# Side-chain swaps in a nanobody directed at a phage protein

The starting design is a 123-residue nanobody that rests its three CDR loops against a phage protein, mostly on loops and partly on a helix. Every structure and effect described here is predicted, and none is measured.

Target sequence: MSYDLEILAKIESGDYICIAEPRYSSPTYNLGKMFRVAMDWDFDQGTIYNVADIFENIKRGITELERQPEKYVQYEPANKWGTINDALYVLRSLRDCILEQDIDTKYLYMRW

Starting nanobody: QVQLQESGGGLVQAGGSLRLSCAASGQIFSLVGMGWFRQAPGKEREFVALINLFSGSTYYADSVQGRFTISRDNAETTVYLQMNSLKPEDTAVYYCAAGRRFDGPDADEYDYWGQGTQVTVSS

Co-folded model of the target and the binder:
């Protein structure tokens, strides 16, 4: 089981449409706790978030995994399917996708 | 679509080595997992080795751990399987596989497959 990360825009009807996917958009659920702890963000799968509200959390996750990877060894799954390095590349991919839209983050949305 | 092309199979004596290659081409933008499965006559296709194309993380079947090494070309979407200390029980058709996910060793997780390359290890 894996996530399906999407970058969304809100249209006039109030509906959300997918406008981009990160290059690494389908990380394993095995990384879920590592993501939440590193980002300090207890996200719900499927909930739509305004990127302006959580972009700092994404950046925090990247910094944590880059600078203090030893803190996150405990969150690697026992079956080895999901590593700290996997999580880092997921978050970098997500950040890069957001920046690539070249739109103020208050107009961008995402879900896990 | 993605095309996978295997090479490097053949006949080798027990204790020998072979190196398999798999080149991916086409719409390779979203590939995350790539690697090798094998199928011997009368048996189900089984996981051999997989690599995460972003992170470089690797995973091996217990039966090949320590003998086989999966690696990749950093500049291209090509993966290699170095097979050392080969045994007759390694005889199989080896299939390259690729997908958008890196989630486990289940063949059903992988969307793209090569045509296979025969490896035969004689005693």
């Amino acid at each position: 089981m894996s996530y399906d990360l999407e970058i969304l825009a809100k249209i006039e009807s109030g509906d959300y449409i997918c406008i981009a996917e990160p290059r690494y958009s389908s990380p394993t659920y095995n990384l879920g706790k590592m993501f939440r702890v590193a980002m300090d963000w207890d996200f719900d799968q499927g909930t739509i978030y305004n990127v302006a509200d959580i972009f700092e959390n994404i950046k925090r996750g990247i910094t944590e995994l880059e600078r203090q990877p030893e803190k996150y060894v405990q969150y690697e799954p026992a079956n080895k399917w999901g590593t700290i390095n996997d999580a880092l590349y997921v978050l970098r991919s997500l950040r890069d996708c957001i920046l690539e839209q070249d739109i103020d983050t208050k107009y961008l949305y995402m879900r896990w | 679509q993605v095309q996978l092309q295997e090479s490097g199979g053949g006949l080798v004596q027990a204790g020998g080595s072979l190196r398999l290659s798999c080149a991916a081409s086409g719409q390779i933008f979203s590939l995350v997992g790539m690697g090798w499965f094998r199928q011997a006559p009368g048996k189900e296709r089984e996981f051999v080795a997989l690599i995460n194309l972003f992170s470089g993380s690797t995973y091996y079947a217990d039966s090949v751990q320590g003998r086989f090494t999966i690696s990749r070309d950093n500049a291209e979407t090509t993966v290699y399987l170095q097979m050392n200390s080969l045994k007759p029980e390694d005889t199989a058709v080896y299939y390259c596989a690729a997908g958008r996910r890196f989630d486990g060793p289940d063949a059903d997780e992988y969307d793209y497959w090569g045509q296979g390359t025969q490896v035969t290890v004689s005693s």

Residues are numbered sequentially, without an antibody numbering scheme. The binder's CDR1 touches target Arg23 and Tyr24. CDR2 spans these residues and the target's Lys80–Tyr89 stretch, with hydrogen bonds converging on Asp86. CDR3 meets the target's N-terminus, its Glu21–Thr28 loop and Trp81. Each trial makes swaps in the parent, meaning the best binder so far.

## Trial 1: N52S/Y59R

The N52S/Y59R variant is predicted to engage the target far less strongly than the parent. No reliable pose emerges. In CDR2, Asn52 hydrogen-bonds to target Tyr24 and Asp86, while Tyr59 lies against target Lys80 and Trp81. Serine may be too short, and arginine may be unwelcome beside a lysine.

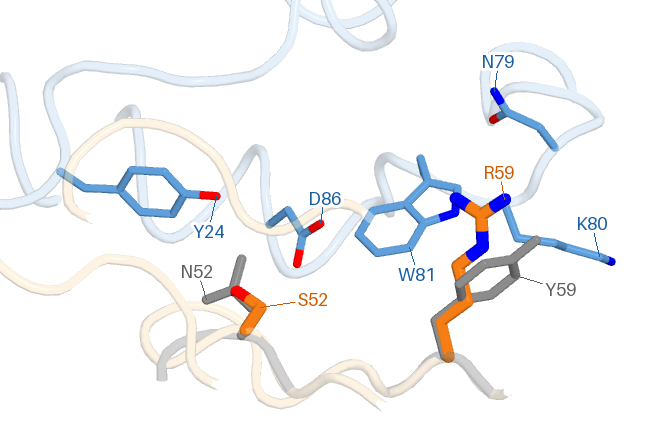
N52S/Y59R overlaid on the parent's pose near target Tyr24, Lys80, Trp81 and Asp86, with old side chains gray, new ones orange and target residues blue. Here and below, any dashes link polar atoms that lie close in one sampled model; only those that persist from model to model count as bonds in the text.

## Trial 2: D103T/Y110G

In the D103T/Y110G variant, the binder's predicted hold is weaker. CDR3's Asp103 hydrogen-bonds to target Met1 and Thr28, whereas threonine meets Tyr24 and the Ser26 backbone. Gly110 gives up a faint contact with target Trp81. CDR1 also loses contacts, so the cost may be spread across the interface.

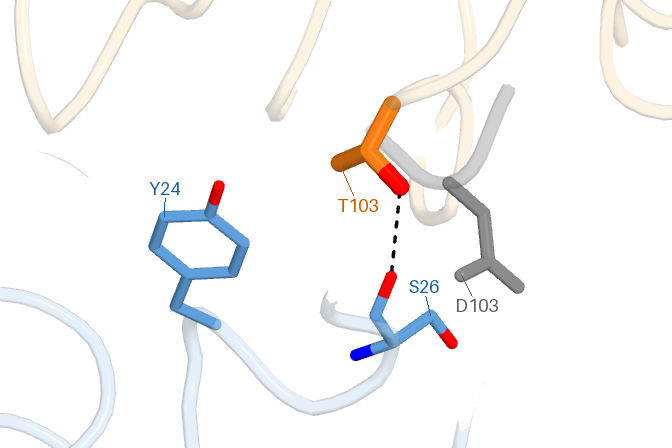
D103T near target Tyr24 and Ser26, with the parent overlaid on the new pose.

## Trial 3: F54Y/F102L

Judged against the parent, the modelled hold of F54Y/F102L is about the same, and the parent stays. CDR2's Tyr54 retains target Arg23 and Tyr24, adding a hydrogen bond to the Arg23 backbone but losing Tyr89. CDR3's Leu102 rests against target Trp81 as phenylalanine does, consistent with a conservative exchange.

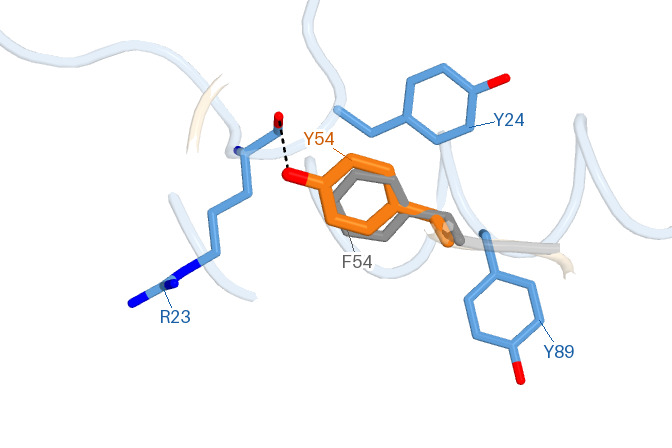
F54Y beside target Arg23, Tyr24 and Tyr89.

## Trial 4: F102D/D103F

Here F102D/D103F sharply lowers predicted binding. The variant cannot be placed with confidence. Exchanging these CDR3 neighbours removes both the ring against target Trp81 and the carboxylate near target Met1 and Thr28, and either change could be responsible.

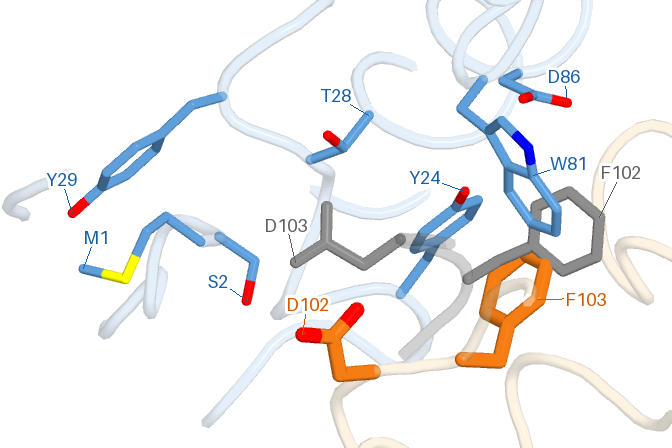
F102D/D103F overlaid on the parent's pose near target Met1, Thr28 and Trp81.

## Trial 5: F54A/S57K

The F54A/S57K variant is expected to bind far less avidly than the parent. Its pose is uncertain. Alanine cannot cover target Arg23, Tyr24 and Tyr89 as Phe54 does, and lysine is probably too long to reproduce Ser57's hydrogen bonds to target Thr83 and Asp86.

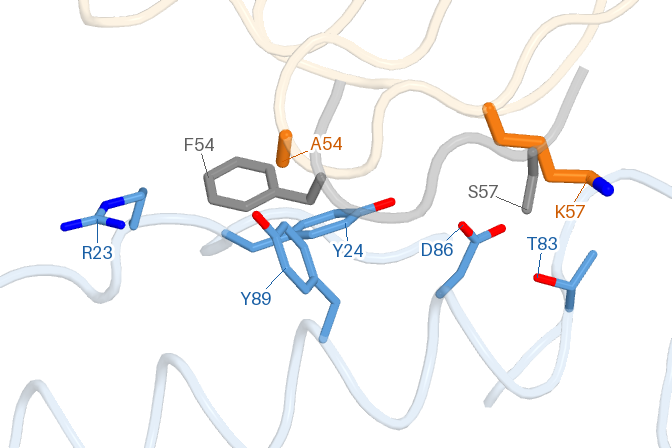
F54A/S57K with target Arg23, Tyr24, Thr83, Asp86 and Tyr89.

## Trial 6: Y59W/D103W

The short version for Y59W/D103W: much worse predicted binding. The model settles on no dependable arrangement. Tryptophan may crowd the site Tyr59 occupies beside target Lys80 and Trp81, and it cannot accept hydrogen bonds as Asp103 can.

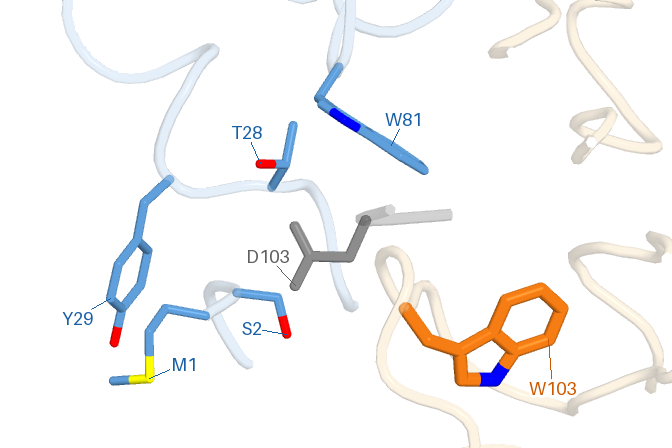
D103W near target Met1, Ser2, Thr28 and Trp81.

## Trial 7: F29D/F102D

The F29D/F102D variant is predicted to engage the target more strongly, and it becomes the parent. CDR1's Asp29 drops Phe29's contact with target Arg23. Asp102 goes beyond the old ring's contact with target Trp81: it hydrogen-bonds to Tyr24 and Trp81, lies against Pro27 and Thr28, and pairs backbones with Ser26 and Thr28.

This network plausibly outweighs the nearby negative charge of target Asp86 and the loss of binder Arg100's salt bridge to target Glu21. It also casts suspicion on D103F in trial 4.

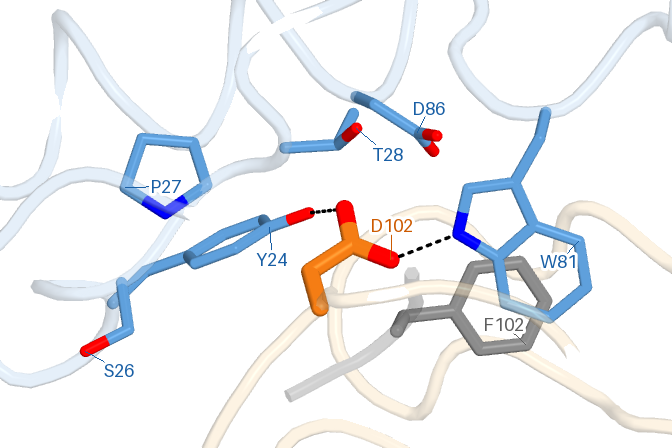
F102D among target Tyr24, Ser26, Pro27, Thr28, Trp81 and Asp86.

## Trial 8: N52I/P105V

In the N52I/P105V variant, the predicted hold is much weaker. No trustworthy pose is found. Isoleucine cannot supply Asn52's hydrogen bond to target Tyr24, while valine may loosen CDR3 where Pro105 meets target Trp81.

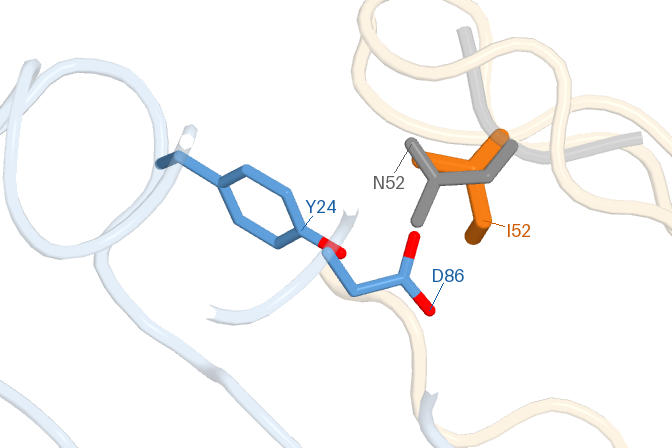
N52I near target Tyr24 and Asp86.

## Trial 9: S30N/D103P

Judged against the parent, the computed hold of S30N/D103P is far looser. Its placement is unresolved. CDR1's Ser30 has no stable contact to lose, but Asp103 hydrogen-bonds to target Ser2. Proline, which removes the carboxylate and constrains the backbone, seems the likelier cause.

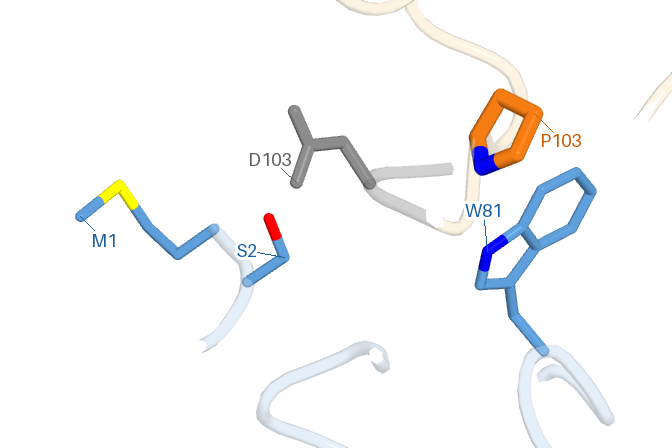
D103P overlaid on the parent's pose near target Met1, Ser2 and Trp81.

## Trial 10: V32P/G33T

Here V32P/G33T raises predicted binding, and both swaps carry forward. In CDR1, Pro32 touches target Tyr24 more lightly than valine does, and Thr33 grazes target Trp81, which glycine does not reach. These faint contacts explain little. A stiffer loop may help, as may the rearrangement of binder Asp102, which no longer sits close to target Asp86.

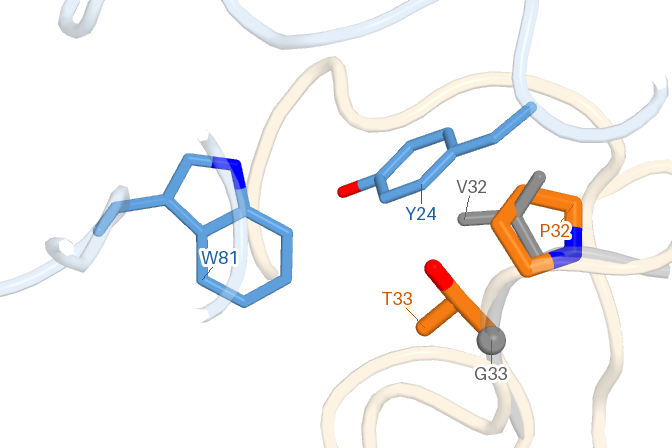
V32P/G33T beside target Tyr24 and Trp81.

## Trial 11: S30R/L31I

The S30R/L31I variant is predicted to bind more avidly, and it replaces the parent. Ser30 only brushes target Arg23, whereas Arg30 lies along Glu21 and hydrogen-bonds to the Glu21 and Pro22 backbones. Arginine's length and hydrogen-bond donors plausibly suit this loop. Position 31 makes no lasting contact either way, though it could affect CDR1's shape.

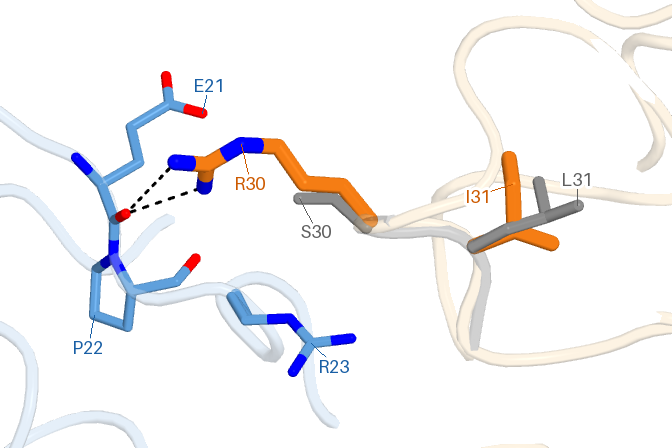
S30R/L31I near target Glu21, Pro22 and Arg23.

## Trial 12: S55G/S57W

The short version for S55G/S57W: much worse computed binding. No credible pose results. Both CDR2 serines hydrogen-bond to target Asp86, with Ser55 also meeting Asn85 and Tyr89, and Ser57 meeting Thr83. The swaps remove both hydroxyls and add bulk where space may be limited.

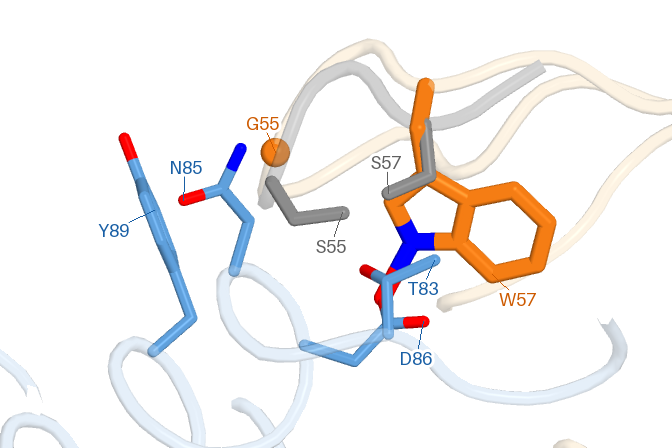
S55G/S57W with target Thr83, Asn85, Asp86 and Tyr89.

## Trial 13: P32V/S57H

The P32V/S57H variant is predicted to engage the target far less strongly than the parent. Restored Val32 still contacts target Tyr24. His57 touches target Thr83 and bonds to the Lys80 backbone, but loses serine's hydrogen bonds to Thr83 and Asp86. That loss may matter, as may binder Asp102's return to the vicinity of target Asp86.

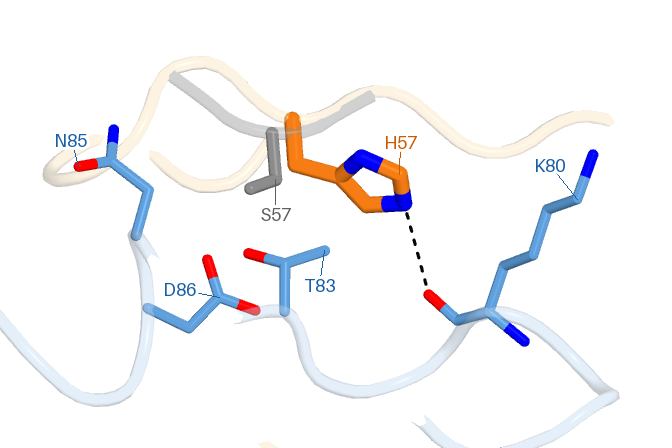
S57H near target Lys80, Thr83, Asn85 and Asp86.

## Trial 14: R101L/Y110D

In the R101L/Y110D variant, the modelled hold is much weaker. CDR3's Arg101 forms a salt bridge with target Asp4 and hydrogen-bonds to Ser2, Tyr3 and Ser26. Leucine merely skims target Trp81, and Asp110 loses tyrosine's slight contact there. Binder Arg100 takes over Ser2 and Asp4, but Asp102 loses its bonds to target Tyr24 and Ser26, suggesting a disrupted loop.

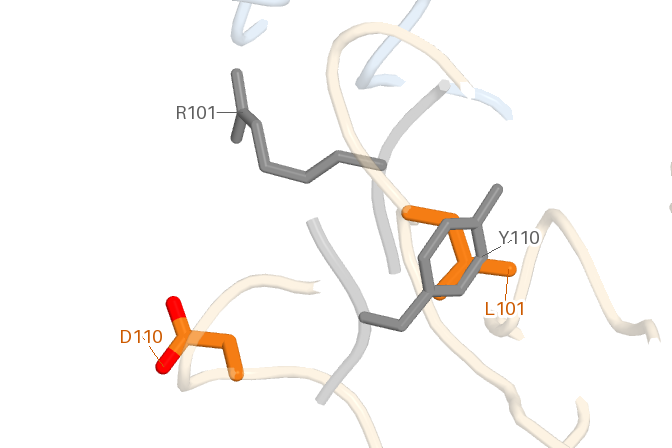
R101L/Y110D with the parent overlaid on the new pose and no target residue close enough to draw.

## Trial 15: D102L/D103G

Judged against the parent, the predicted hold of D102L/D103G is far looser. The complex has no well-defined pose. Leucine cannot make Asp102's side-chain bond to target Tyr24, and glycine lacks the carboxylate that Asp103 offers target Ser2.

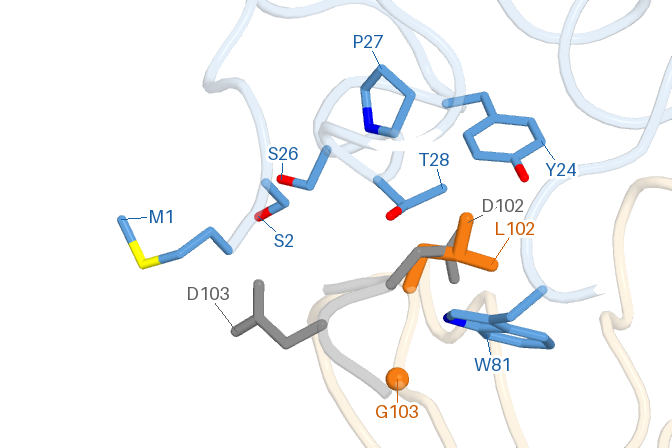
D102L/D103G with target Met1, Ser2, Tyr24, Ser26 and Trp81.

## Trial 16: D102Y/D103G

Here D102Y/D103G greatly lowers predicted binding. Tyr102 keeps the backbone pairing with target Ser26 and contact with Thr28, but loses Tyr24, Pro27 and Trp81. Gly103 lets go of the target's N-terminus. Because this trial and the previous one share D103G, neither isolates position 102.

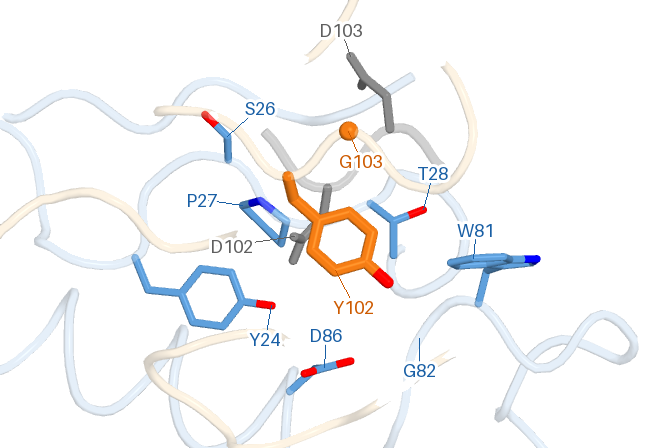
D102Y/D103G near target Tyr24, Ser26, Pro27, Thr28 and Trp81.

## Trial 17: G99A/Y110F

The G99A/Y110F variant is predicted to bind more avidly, and it becomes the parent. Neither new CDR3 residue makes a persistent contact, and Tyr110's light touch on target Trp81 disappears. Binder Thr33 and Asp102 now nestle against Trp81, so the benefit may come indirectly through loop shape.

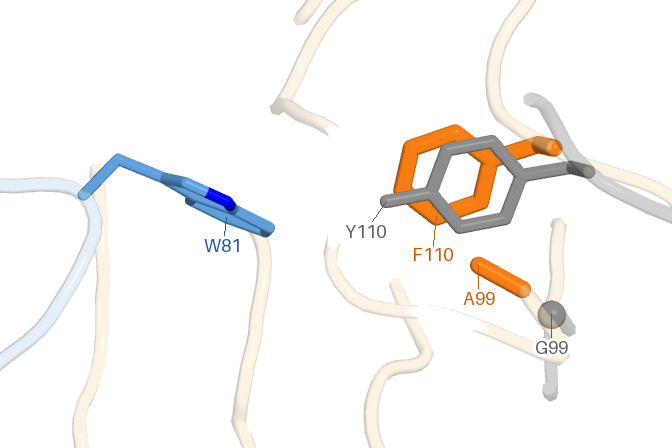
G99A/Y110F with target Trp81.

## Trial 18: N52W/G104D

The short version for N52W/G104D: much worse predicted binding. Trp52 leans against target Trp81 and Asp86 but abandons asparagine's hydrogen bond to Tyr24. CDR3's Asp104, like glycine, only grazes Trp81. Binder Thr33 and Tyr59 also lose contacts, suggesting that the large ring displaces its neighbours.

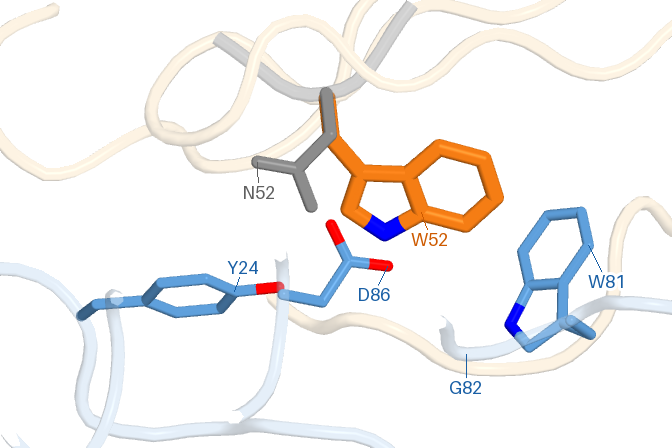
N52W among target Tyr24, Trp81, Gly82 and Asp86.

## Trial 19: R100Q/D102T

The R100Q/D102T variant is predicted to engage the target far less strongly than the parent. Position 100 remains marginal, near target Ser26. Thr102 bonds to target Trp81 but loses aspartate's contacts with Tyr24, Ser26, Pro27 and Thr28, probably the greater cost. Binder Ser55 also loses part of its grip on the helix.

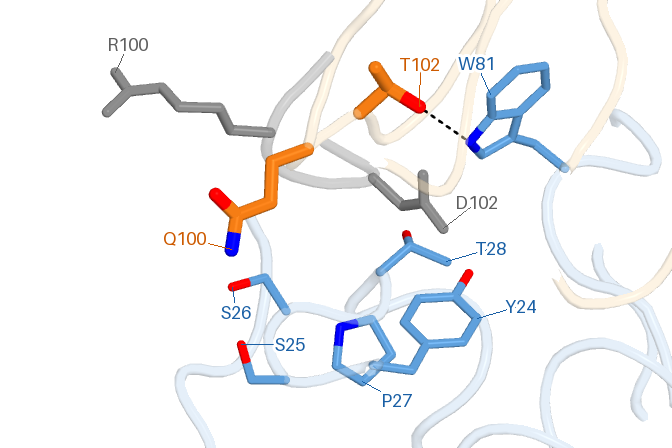
R100Q/D102T near target Tyr24, Ser26, Pro27, Thr28 and Trp81.

## The resulting design

The best design is the trial 17 variant, carrying F29D/S30R/L31I/V32P/G33T/G99A/F102D/Y110F. It has a confidently modelled interface and is predicted to bind far better than the start.

Final nanobody: QVQLQESGGGLVQAGGSLRLSCAASGQIDRIPTMGWFRQAPGKEREFVALINLFSGSTYYADSVQGRFTISRDNAETTVYLQMNSLKPEDTAVYYCAAARRDDGPDADEFDYWGQGTQVTVSS

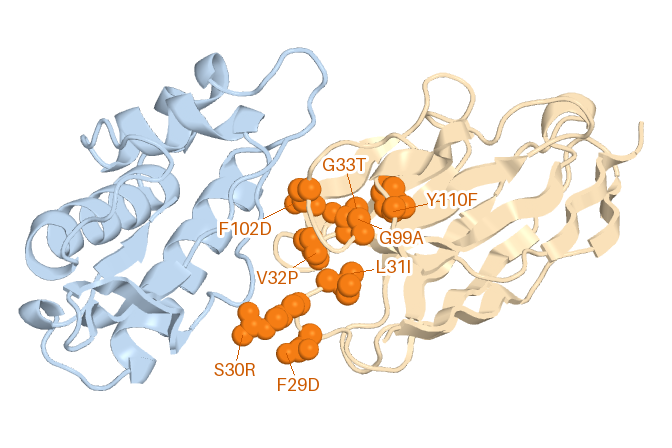
The final complex, with the target pale blue, the binder pale orange and side chains that differ from the start as orange spheres.

## What the target wants

Because every trial pairs two swaps, preferences at single positions are inferred. In CDR3, the predictions favor Arg101 facing target Asp4, Asp102 linking the target's Tyr24–Thr28 loop to Trp81, and Asp103 at the target's N-terminus.

In CDR2 they favor compact polar side chains: Asn52 for target Tyr24, and Ser55 and Ser57 for target Asp86. Flanking these are an aromatic residue at 54, against target Arg23 and Tyr24, and Tyr59, against target Lys80 and Trp81.

In CDR1 they favor Arg30 reaching the target backbone at Glu21 and Pro22, with Pro32 against target Tyr24. Binder Thr33, Leu50 and Pro105 help surround target Trp81, while Ala99 and Phe110 may support the loop.

The predictions argue against adding bulk at binder positions 52, 57 or 103, and against stripping the charged side chains from 101–103. Apart from F102D and the conservative F54Y/F102L pair, the modelled central interface tolerates little change, so the more promising places to explore are CDR1 and the ends of CDR3.